# Nanobody substitutions against a Xenococcus TIGR03792 protein

The target is a putative cyanobacterial protein of the TIGR03792 family from Xenococcus sp. PCC 7305.

Target sequence: MGENKLKVLQTFLMIIEWLGFLVKPQLREKFLAEDQKIWTPILAESAGFLGKEIWLDPARDDRVFIIVRWRSREQWKAISPELLAEIDQKFALAMGTDNYQMLESTEYQSSKSIISS

Starting nanobody, numbered sequentially: EVQLVESGGGLVQTGDSLRLSCAASGSIFSRVTMAWFRQAPGKQRELVARVTSGGTTTYADFAKVRFTISRDTAKQTVYLQMSSLRPEDTAVYYCAVLLGHSGYWGQGTQVTVSS

The predicted pose of the binder on its target:
Amino acid sequence: MGENKLKVLQTFLMIIEWLGFLVKPQLREKFLAEDQKIWTPILAESAGFLGKEIWLDPARDDRVFIIVRWRSREQWKAISPELLAEIDQKFALAMGTDNYQMLESTEYQSSKSIISS
Amino acid sequence: EVQLVESGGGLVQTGDSLRLSCAASGSIFSRVTMAWFRQAPGKQRELVARVTSGGTTTYADFAKVRFTISRDTAKQTVYLQMSSLRPEDTAVYYCAVLLGHSGYWGQGTQVTVSS
């Protein structure tokens, strides 16, 4: 969508889940692989899942950021807490709980995207 | 949805003790890891302590001797007992439930330690 202020009055508000992790540098690639294997399939099967990105900080080799896009907060929060706890335990066992740590979990609303054609 | 309410923060003097409490709502309390984090001005948020559903505790090095995390499953509450407080402990302290790709955080409680 080329940005035009008249066109953006009609918006769909997407929810952005932004997660920041500290991960031992030598295990960062393992973290990414286990995340893709254990977490991504569960999220991708969930209603309202729109996409997931992984961001790395080029200046800090112990950081991983995970960005998940949701159609609505209601759909995001409808994932069973019991399922989340089960998958979290599986991921923790695969990684070892001393090898990574969530530092931040933040919610944003996306109002619009401006893309160069 | 899980909700967390911290309490017990305040202004204290160097050497004081302080007990933080975090009441959690939701049926999954007994199945999740609970944690305390802190964020001092100009610094990134850091782990203070965590306790797994099985009762295993982990502490940051600065907290290992002076702080104790505990949980009371019947009251759905996690505690942080802080002793021998120093000005360096001044921070907003956050209670958290860690669920991998979903974290639930309280709004935080301010602890200020005057010299």

All structures and binding effects described here were computed, not measured.

## Design 1: R31Q

R31Q replaced a CDR1 arginine that rested against target Glu82. Predicted binding was essentially unchanged, so the starting nanobody remained the working design. Gln31 made a backbone hydrogen bond to target Gln89, and the positive charge appeared dispensable.

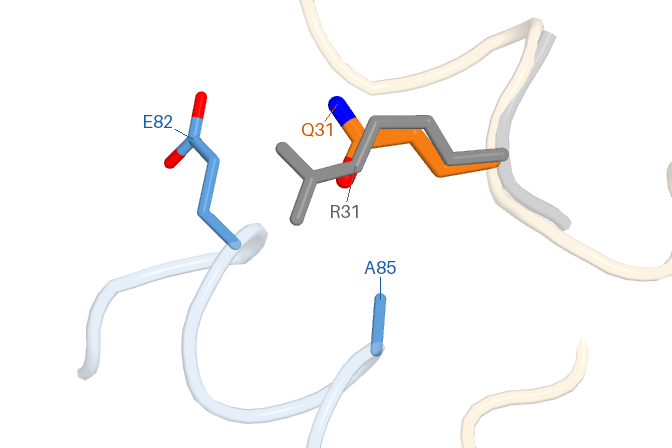
R31Q near target Glu82 and Ala85, with the old side chain gray, the new one orange and target residues blue. Each close-up shows one of several predicted models, with close polar atoms joined by dashes; the text follows the consensus of the predictions, so the two can differ.

## Design 2: L99H

In CDR3, L99H removed a leucine lying against target Leu84 and Ala85. The modelled interaction got weaker, and Leu99 stayed. The complex could not be placed reliably, so contacts offered no explanation.

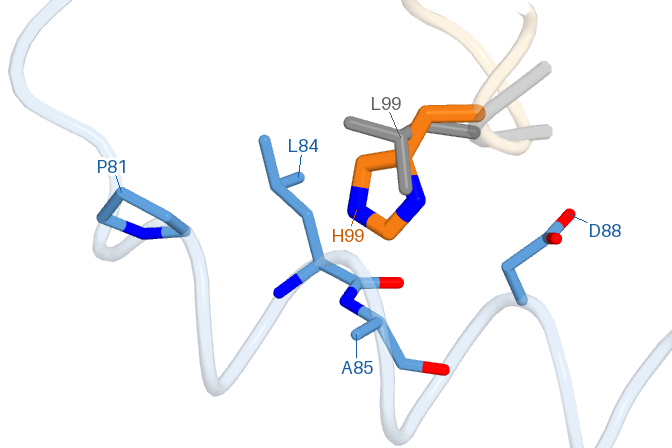
L99H beside target Leu84, Ala85 and Asp88.

## Design 3: H101Y

H101Y changed a CDR3 histidine that sat among target Leu19, Trp39, Leu43, Lys52 and Ile66, hydrogen-bonding to Asp35 and Lys52. This was predicted to bind better and became the working design. Tyr101 kept those contacts, reached target Val68 and added a backbone hydrogen bond to Trp76. The longer side chain probably filled this largely hydrophobic pocket better while still satisfying its charged residues.

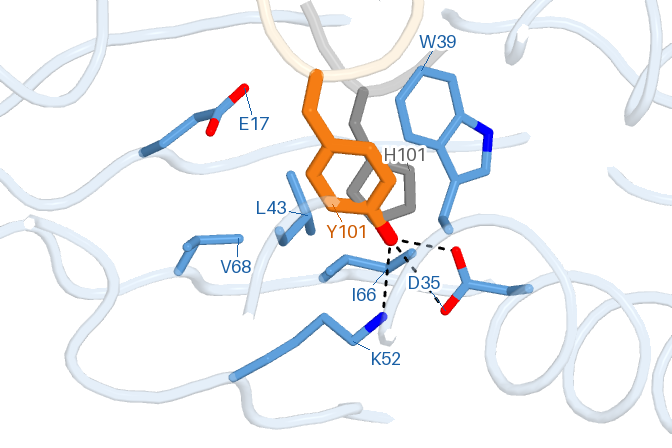
H101Y among target Asp35, Trp39, Lys52 and Val68.

## Design 4: L99T + G100L

L99T + G100L altered the leucine against target Leu84 and Ala85 and a glycine that only grazed Trp39, Asp88 and Met102. The modelled interaction became much stronger, and both were carried forward. Thr99 lay against target Leu84 and Asp88. Leu100 nestled among target Phe21, Phe31, Trp39, Phe91 and Tyr100, with a backbone hydrogen bond to Asp88. Filling that aromatic pocket was the likeliest benefit, though neither substitution was tested alone.

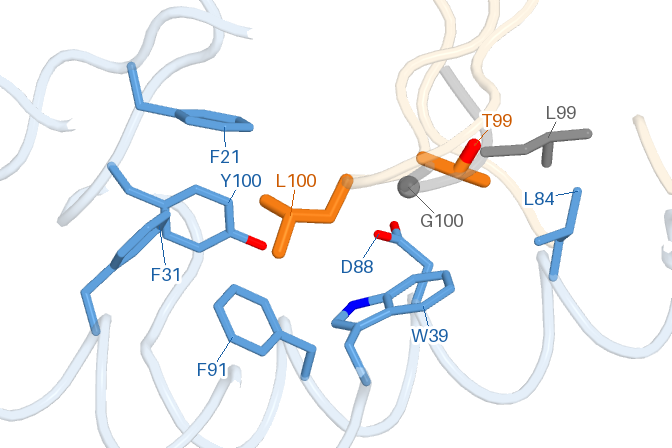
L99T + G100L with target Phe21, Trp39, Leu84 and Phe91.

## Design 5: S27G + Y101N

S27G + Y101N removed a CDR1 serine hydrogen-bonded to target Glu82, along with the pocket-filling tyrosine. Predicted binding was far worse, and the pair was dropped. Gly27 only brushed target Pro81. Asn101 still bonded to target Asp35 and Lys52 but lost Leu19, Ile66 and Val68, suggesting that those hydrogen bonds could not substitute for hydrophobic bulk.

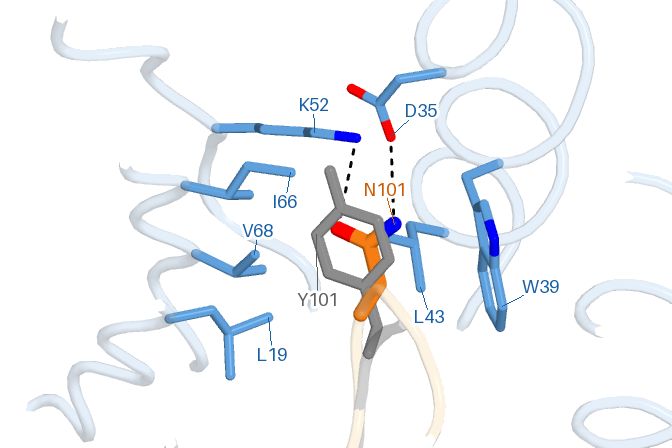
Y101N with target Leu19, Asp35, Lys52 and Ile66.

## Design 6: I28Y + R50S

I28Y + R50S replaced a CDR1 isoleucine touching target Pro81, Glu82 and Ala85, and a CDR2 arginine hydrogen-bonded to the backbone of target Thr97. The working design stood, as the modelled interaction weakened. Tyr28 retained only Pro81, Ser50 had no lasting partner, and binder Ser27 lost its bond to Glu82. Either substitution could have been responsible.

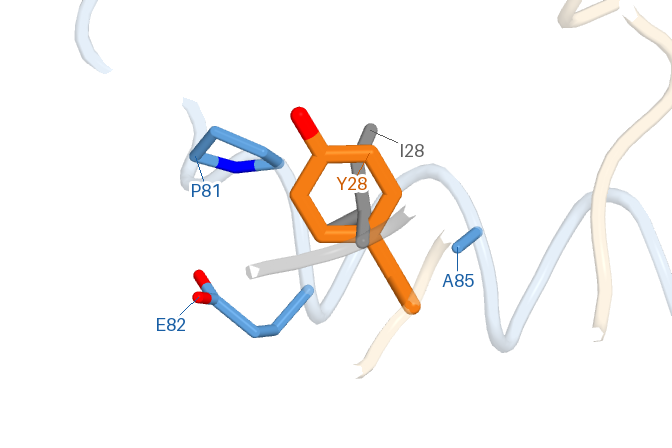
I28Y beside target Pro81, Glu82 and Ala85.

## Design 7: R31L + G54Q

R31L + G54Q exchanged an arginine, by now making a backbone hydrogen bond to target Gln89, and a CDR2 glycine with no persistent contact. The pair was predicted to bind better and joined the working design. Leu31 kept the backbone bond and Gln54 found no steady partner, so the contacts did not explain the gain.

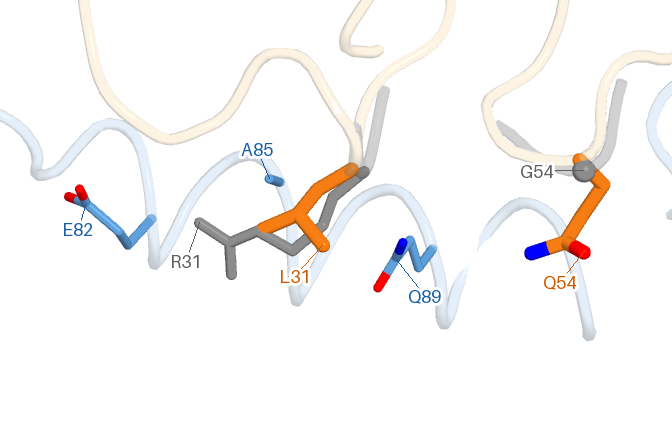
R31L + G54Q, with target Glu82, Ala85 and Gln89.

## Design 8: I28R + S102Y

I28R + S102Y changed the isoleucine against target Pro81 and Glu82, and a CDR3 serine that touched target Leu84 and hydrogen-bonded to Trp76 and, through backbone, Glu17. The modelled interaction was much weaker, and neither was kept. Arg28 formed a salt bridge with Glu82, and Tyr102 spread across target Trp39, Leu43, Trp76, Lys77 and Leu84. However, the Glu17 bond vanished and binder Gly103 and Tyr104 lost their contacts, so the ring may have displaced the loop.

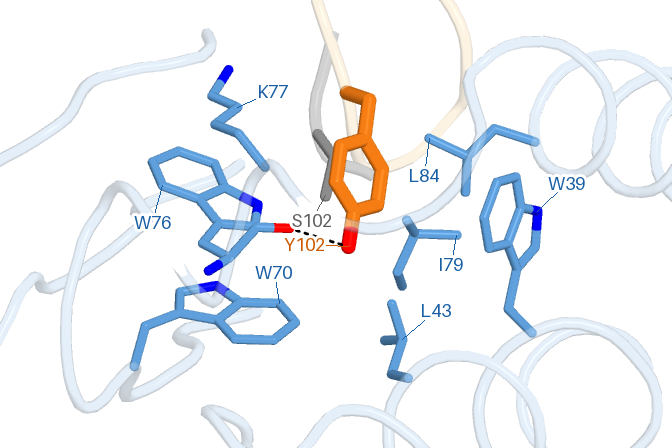
S102Y among target Trp39, Trp76, Lys77 and Leu84.

## Design 9: R50H + Y101V

R50H + Y101V replaced the arginine bonded to target Thr97 and the tyrosine reaching Asp35 and Lys52. Predicted binding fell sharply, leaving the working design in place. No dependable binding geometry emerged, although a short, nonpolar valine would be unlikely to satisfy those charged residues.

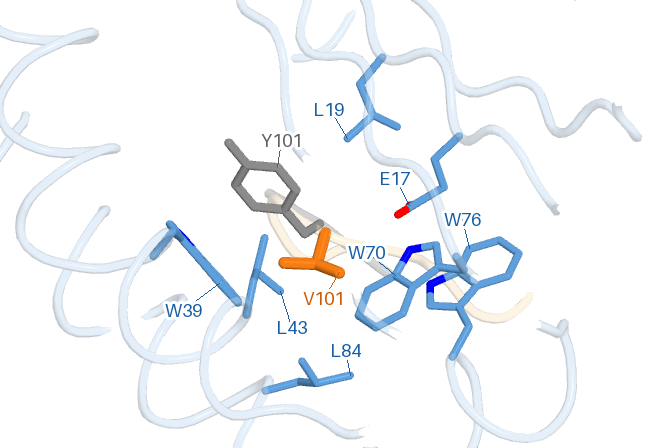
Y101V near target Leu19, Trp39 and Leu43.

## Design 10: L100K + Y101H

L100K + Y101H altered both CDR3 residues lodged in the pockets around target Trp39. This was predicted to bind far worse and was set aside. Lys100 gained a salt bridge with target Asp35 but lost Phe31, Phe91 and Tyr100. His101 bonded to target Glu17 instead of Asp35 and Lys52. The lysine probably suited the aromatic pocket poorly and may have competed for Asp35.

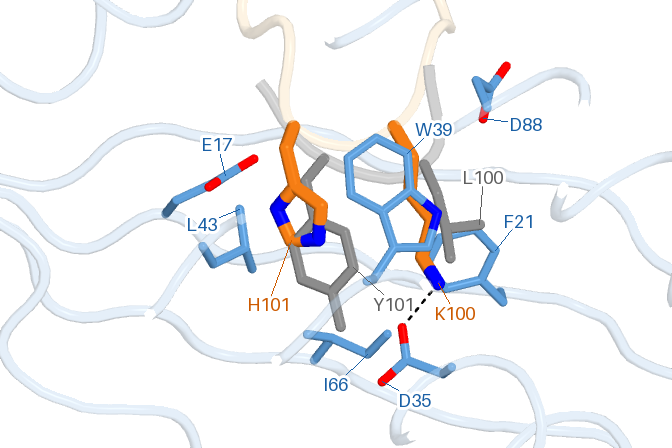
L100K + Y101H with target Glu17, Phe21, Asp35 and Trp39.

## Design 11: V32I + Y101S

V32I + Y101S enlarged a CDR1 valine touching target Ala85 and shortened the tyrosine bonded to Asp35 and Lys52. The modelled interaction weakened greatly, and both were discarded. Ile32 still met Ala85. Ser101 touched target Trp39 and Leu43 but lost Asp35, Lys52, Leu19, Ile66 and Val68, making an underfilled pocket the likelier cause.

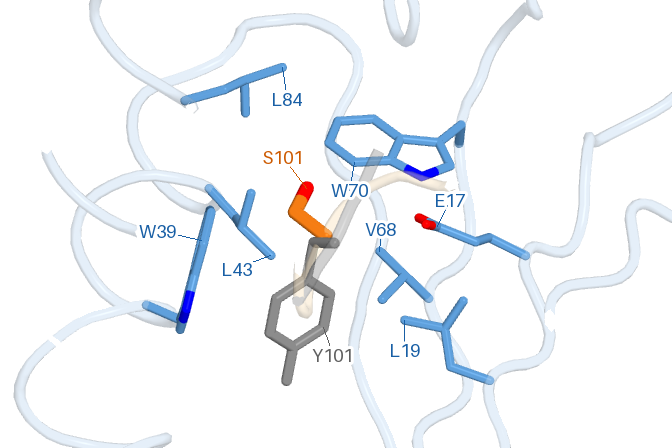
Y101S with target Leu19, Trp39, Leu43 and Val68.

## Design 12: S53E + S102A

S53E + S102A replaced a CDR2 serine skimming target Gln89 and the serine bonded to Glu17 and Trp76. Binding was predicted to be much worse, so both serines stayed. Glu53 remained marginal, while Ala102 kept only target Leu84, which binder Tyr104 no longer touched. The Ser102 hydroxyl may have helped seat the loop, though the added charge could also have hurt.

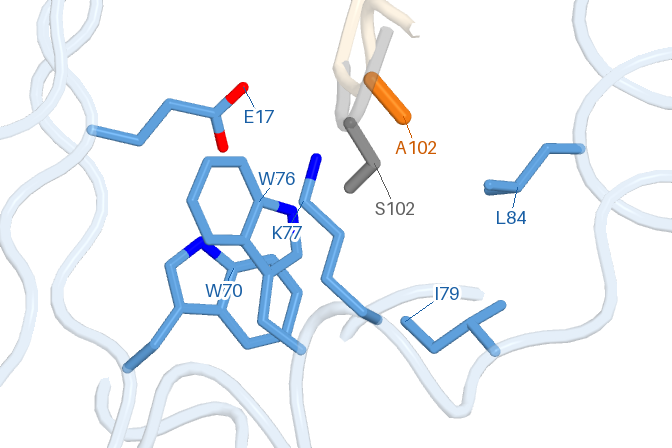
S102A near target Glu17, Trp76 and Leu84.

## Design 13: I28L + L31Y

Within CDR1, I28L + L31Y changed the isoleucine against target Pro81 and Glu82 and the leucine backbone-bonded to Gln89. A far weaker modelled interaction ruled the pair out. Leu28 held only Pro81, Tyr31 made no lasting contact, and binder Ser27, Val32 and Arg50 lost contacts too. The loop seemed sensitive to side-chain shape along this helix.

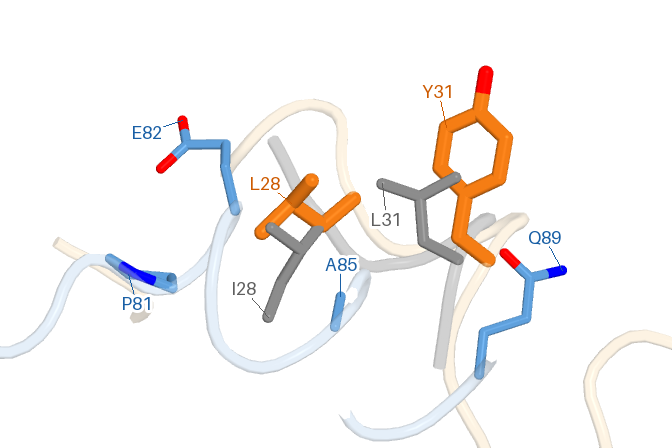
I28L + L31Y along target Pro81, Glu82, Ala85 and Gln89.

## Design 14: S53Y + L98Y

S53Y + L98Y put tyrosines in place of a serine brushing target Gln89 and a CDR3 leucine brushing Asp88 and Met102. The design was predicted to bind worse and was not retained. The rings settled against Gln89 and Met102, respectively, but binder Ser102 lost target Glu17, Trp76 and Leu84, which may have outweighed the added packing.

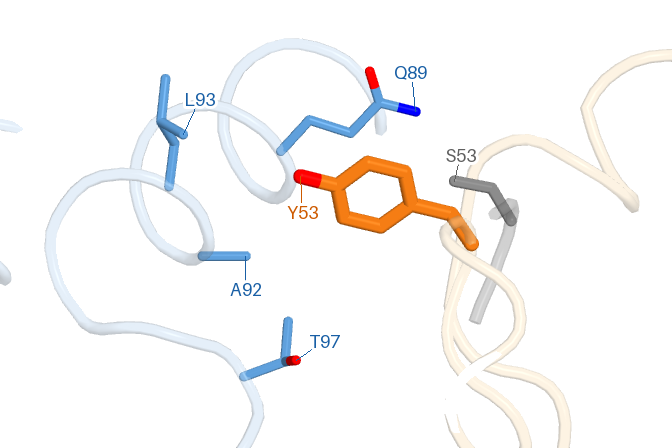
S53Y near target Gln89, Ala92 and Thr97.

## Design 15: S27Y + Y104F

S27Y + Y104F replaced the serine bonded to target Glu82 and a CDR3 tyrosine resting against Leu84. The modelled interaction got weaker, and the working design was unchanged. Neither new ring held a steady contact, so either loss might account for the decline.

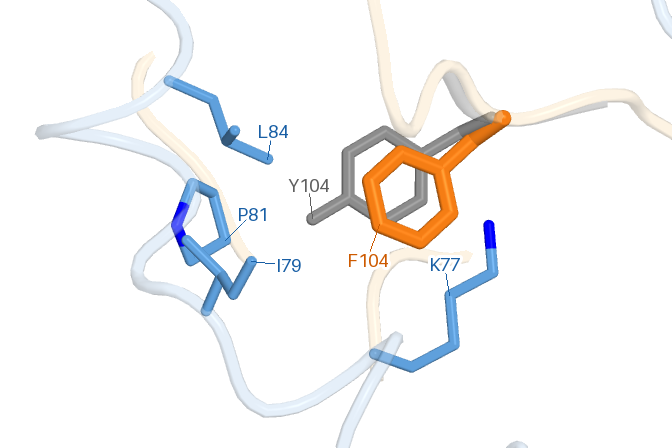
Y104F near target Pro81 and Leu84.

## Design 16: Y101N + S102F

Y101N + S102F changed the tyrosine bonded to target Asp35 and Lys52 and the serine bonded to Glu17 and Trp76. Predicted binding was far worse, and the pair went no further. The complex was too uncertain to interpret, but the result echoed earlier designs that shrank binder position 101 or enlarged 102.

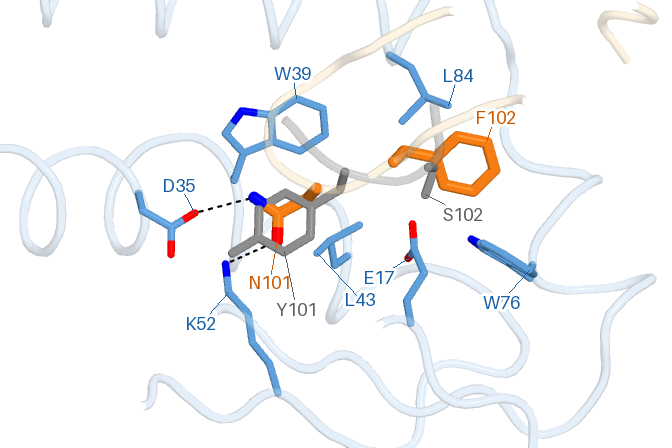
Y101N + S102F with target Asp35, Trp39, Lys52 and Trp76.

## Design 17: L98E + G103K

L98E + G103K introduced charges at the leucine grazing target Asp88 and Met102 and at a CDR3 glycine backbone-bonded to Lys77. The modelled interaction got stronger, making this the working design. Glu98 only skimmed Asp88, and Lys103 kept the backbone bond. Binder Arg50 now bonded to the backbone of target Met102, and binder Thr52 to target Thr97, while CDR1 lost some contacts. A shift toward CDR2 may have helped, but neither charge had an evident role.

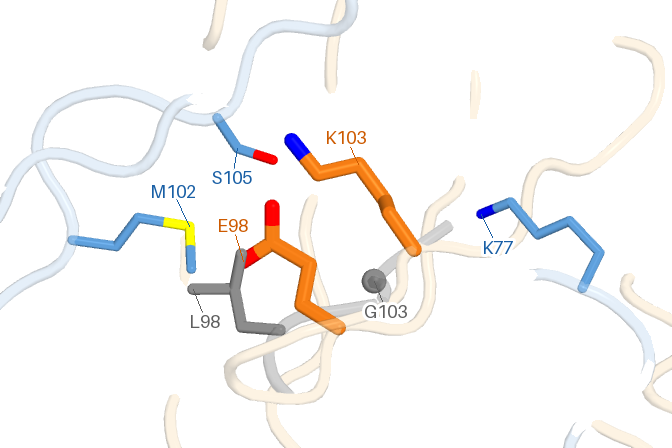
L98E + G103K with target Lys77, Met102 and Ser105.

## What this target wants from a binder

Design 17 was the best overall, predicted to bind far better than the start, with a confidently modelled interface. It carried R31L + G54Q + L98E + L99T + G100L + H101Y + G103K.

Its sequence: EVQLVESGGGLVQTGDSLRLSCAASGSIFSLVTMAWFRQAPGKQRELVARVTSQGTTTYADFAKVRFTISRDTAKQTVYLQMSSLRPEDTAVYYCAVETLYSKYWGQGTQVTVSS

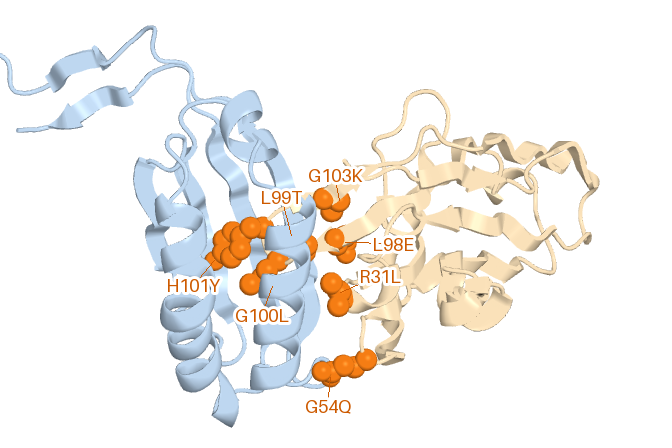
The final complex, with the target pale blue, the binder pale orange and side chains that differ from the start as orange spheres.

The predictions favor an interface centred on CDR3. Binder position 101 suited tyrosine, long enough to reach target Ile66 and Val68 and polar enough to bond to Asp35 and Lys52. Position 100 suited a hydrophobic leucine among target Phe21, Trp39 and Phe91. Beside these, the models favor small hydroxyl-bearing residues, with Thr99 against target Leu84 and Asp88 and Ser102 bonded to Trp76.

In support, the aliphatic CDR1 residues Ile28, Leu31 and Val32 gathered around target Ala85. The polar CDR2 residues Arg50, Thr52, Gln54, Thr56 and Thr58 hydrogen-bonded along the target stretch from Ala92 to Met102.

The predictions argue against shrinking binder residue 101, placing charge at 100, removing the hydroxyl at 102, or putting aromatic rings at 102 or in CDR1. Those lessons came from paired substitutions, so individual blame is uncertain. New salt bridges or extra packing did not rescue designs that lost contacts in and around the CDR3 pockets.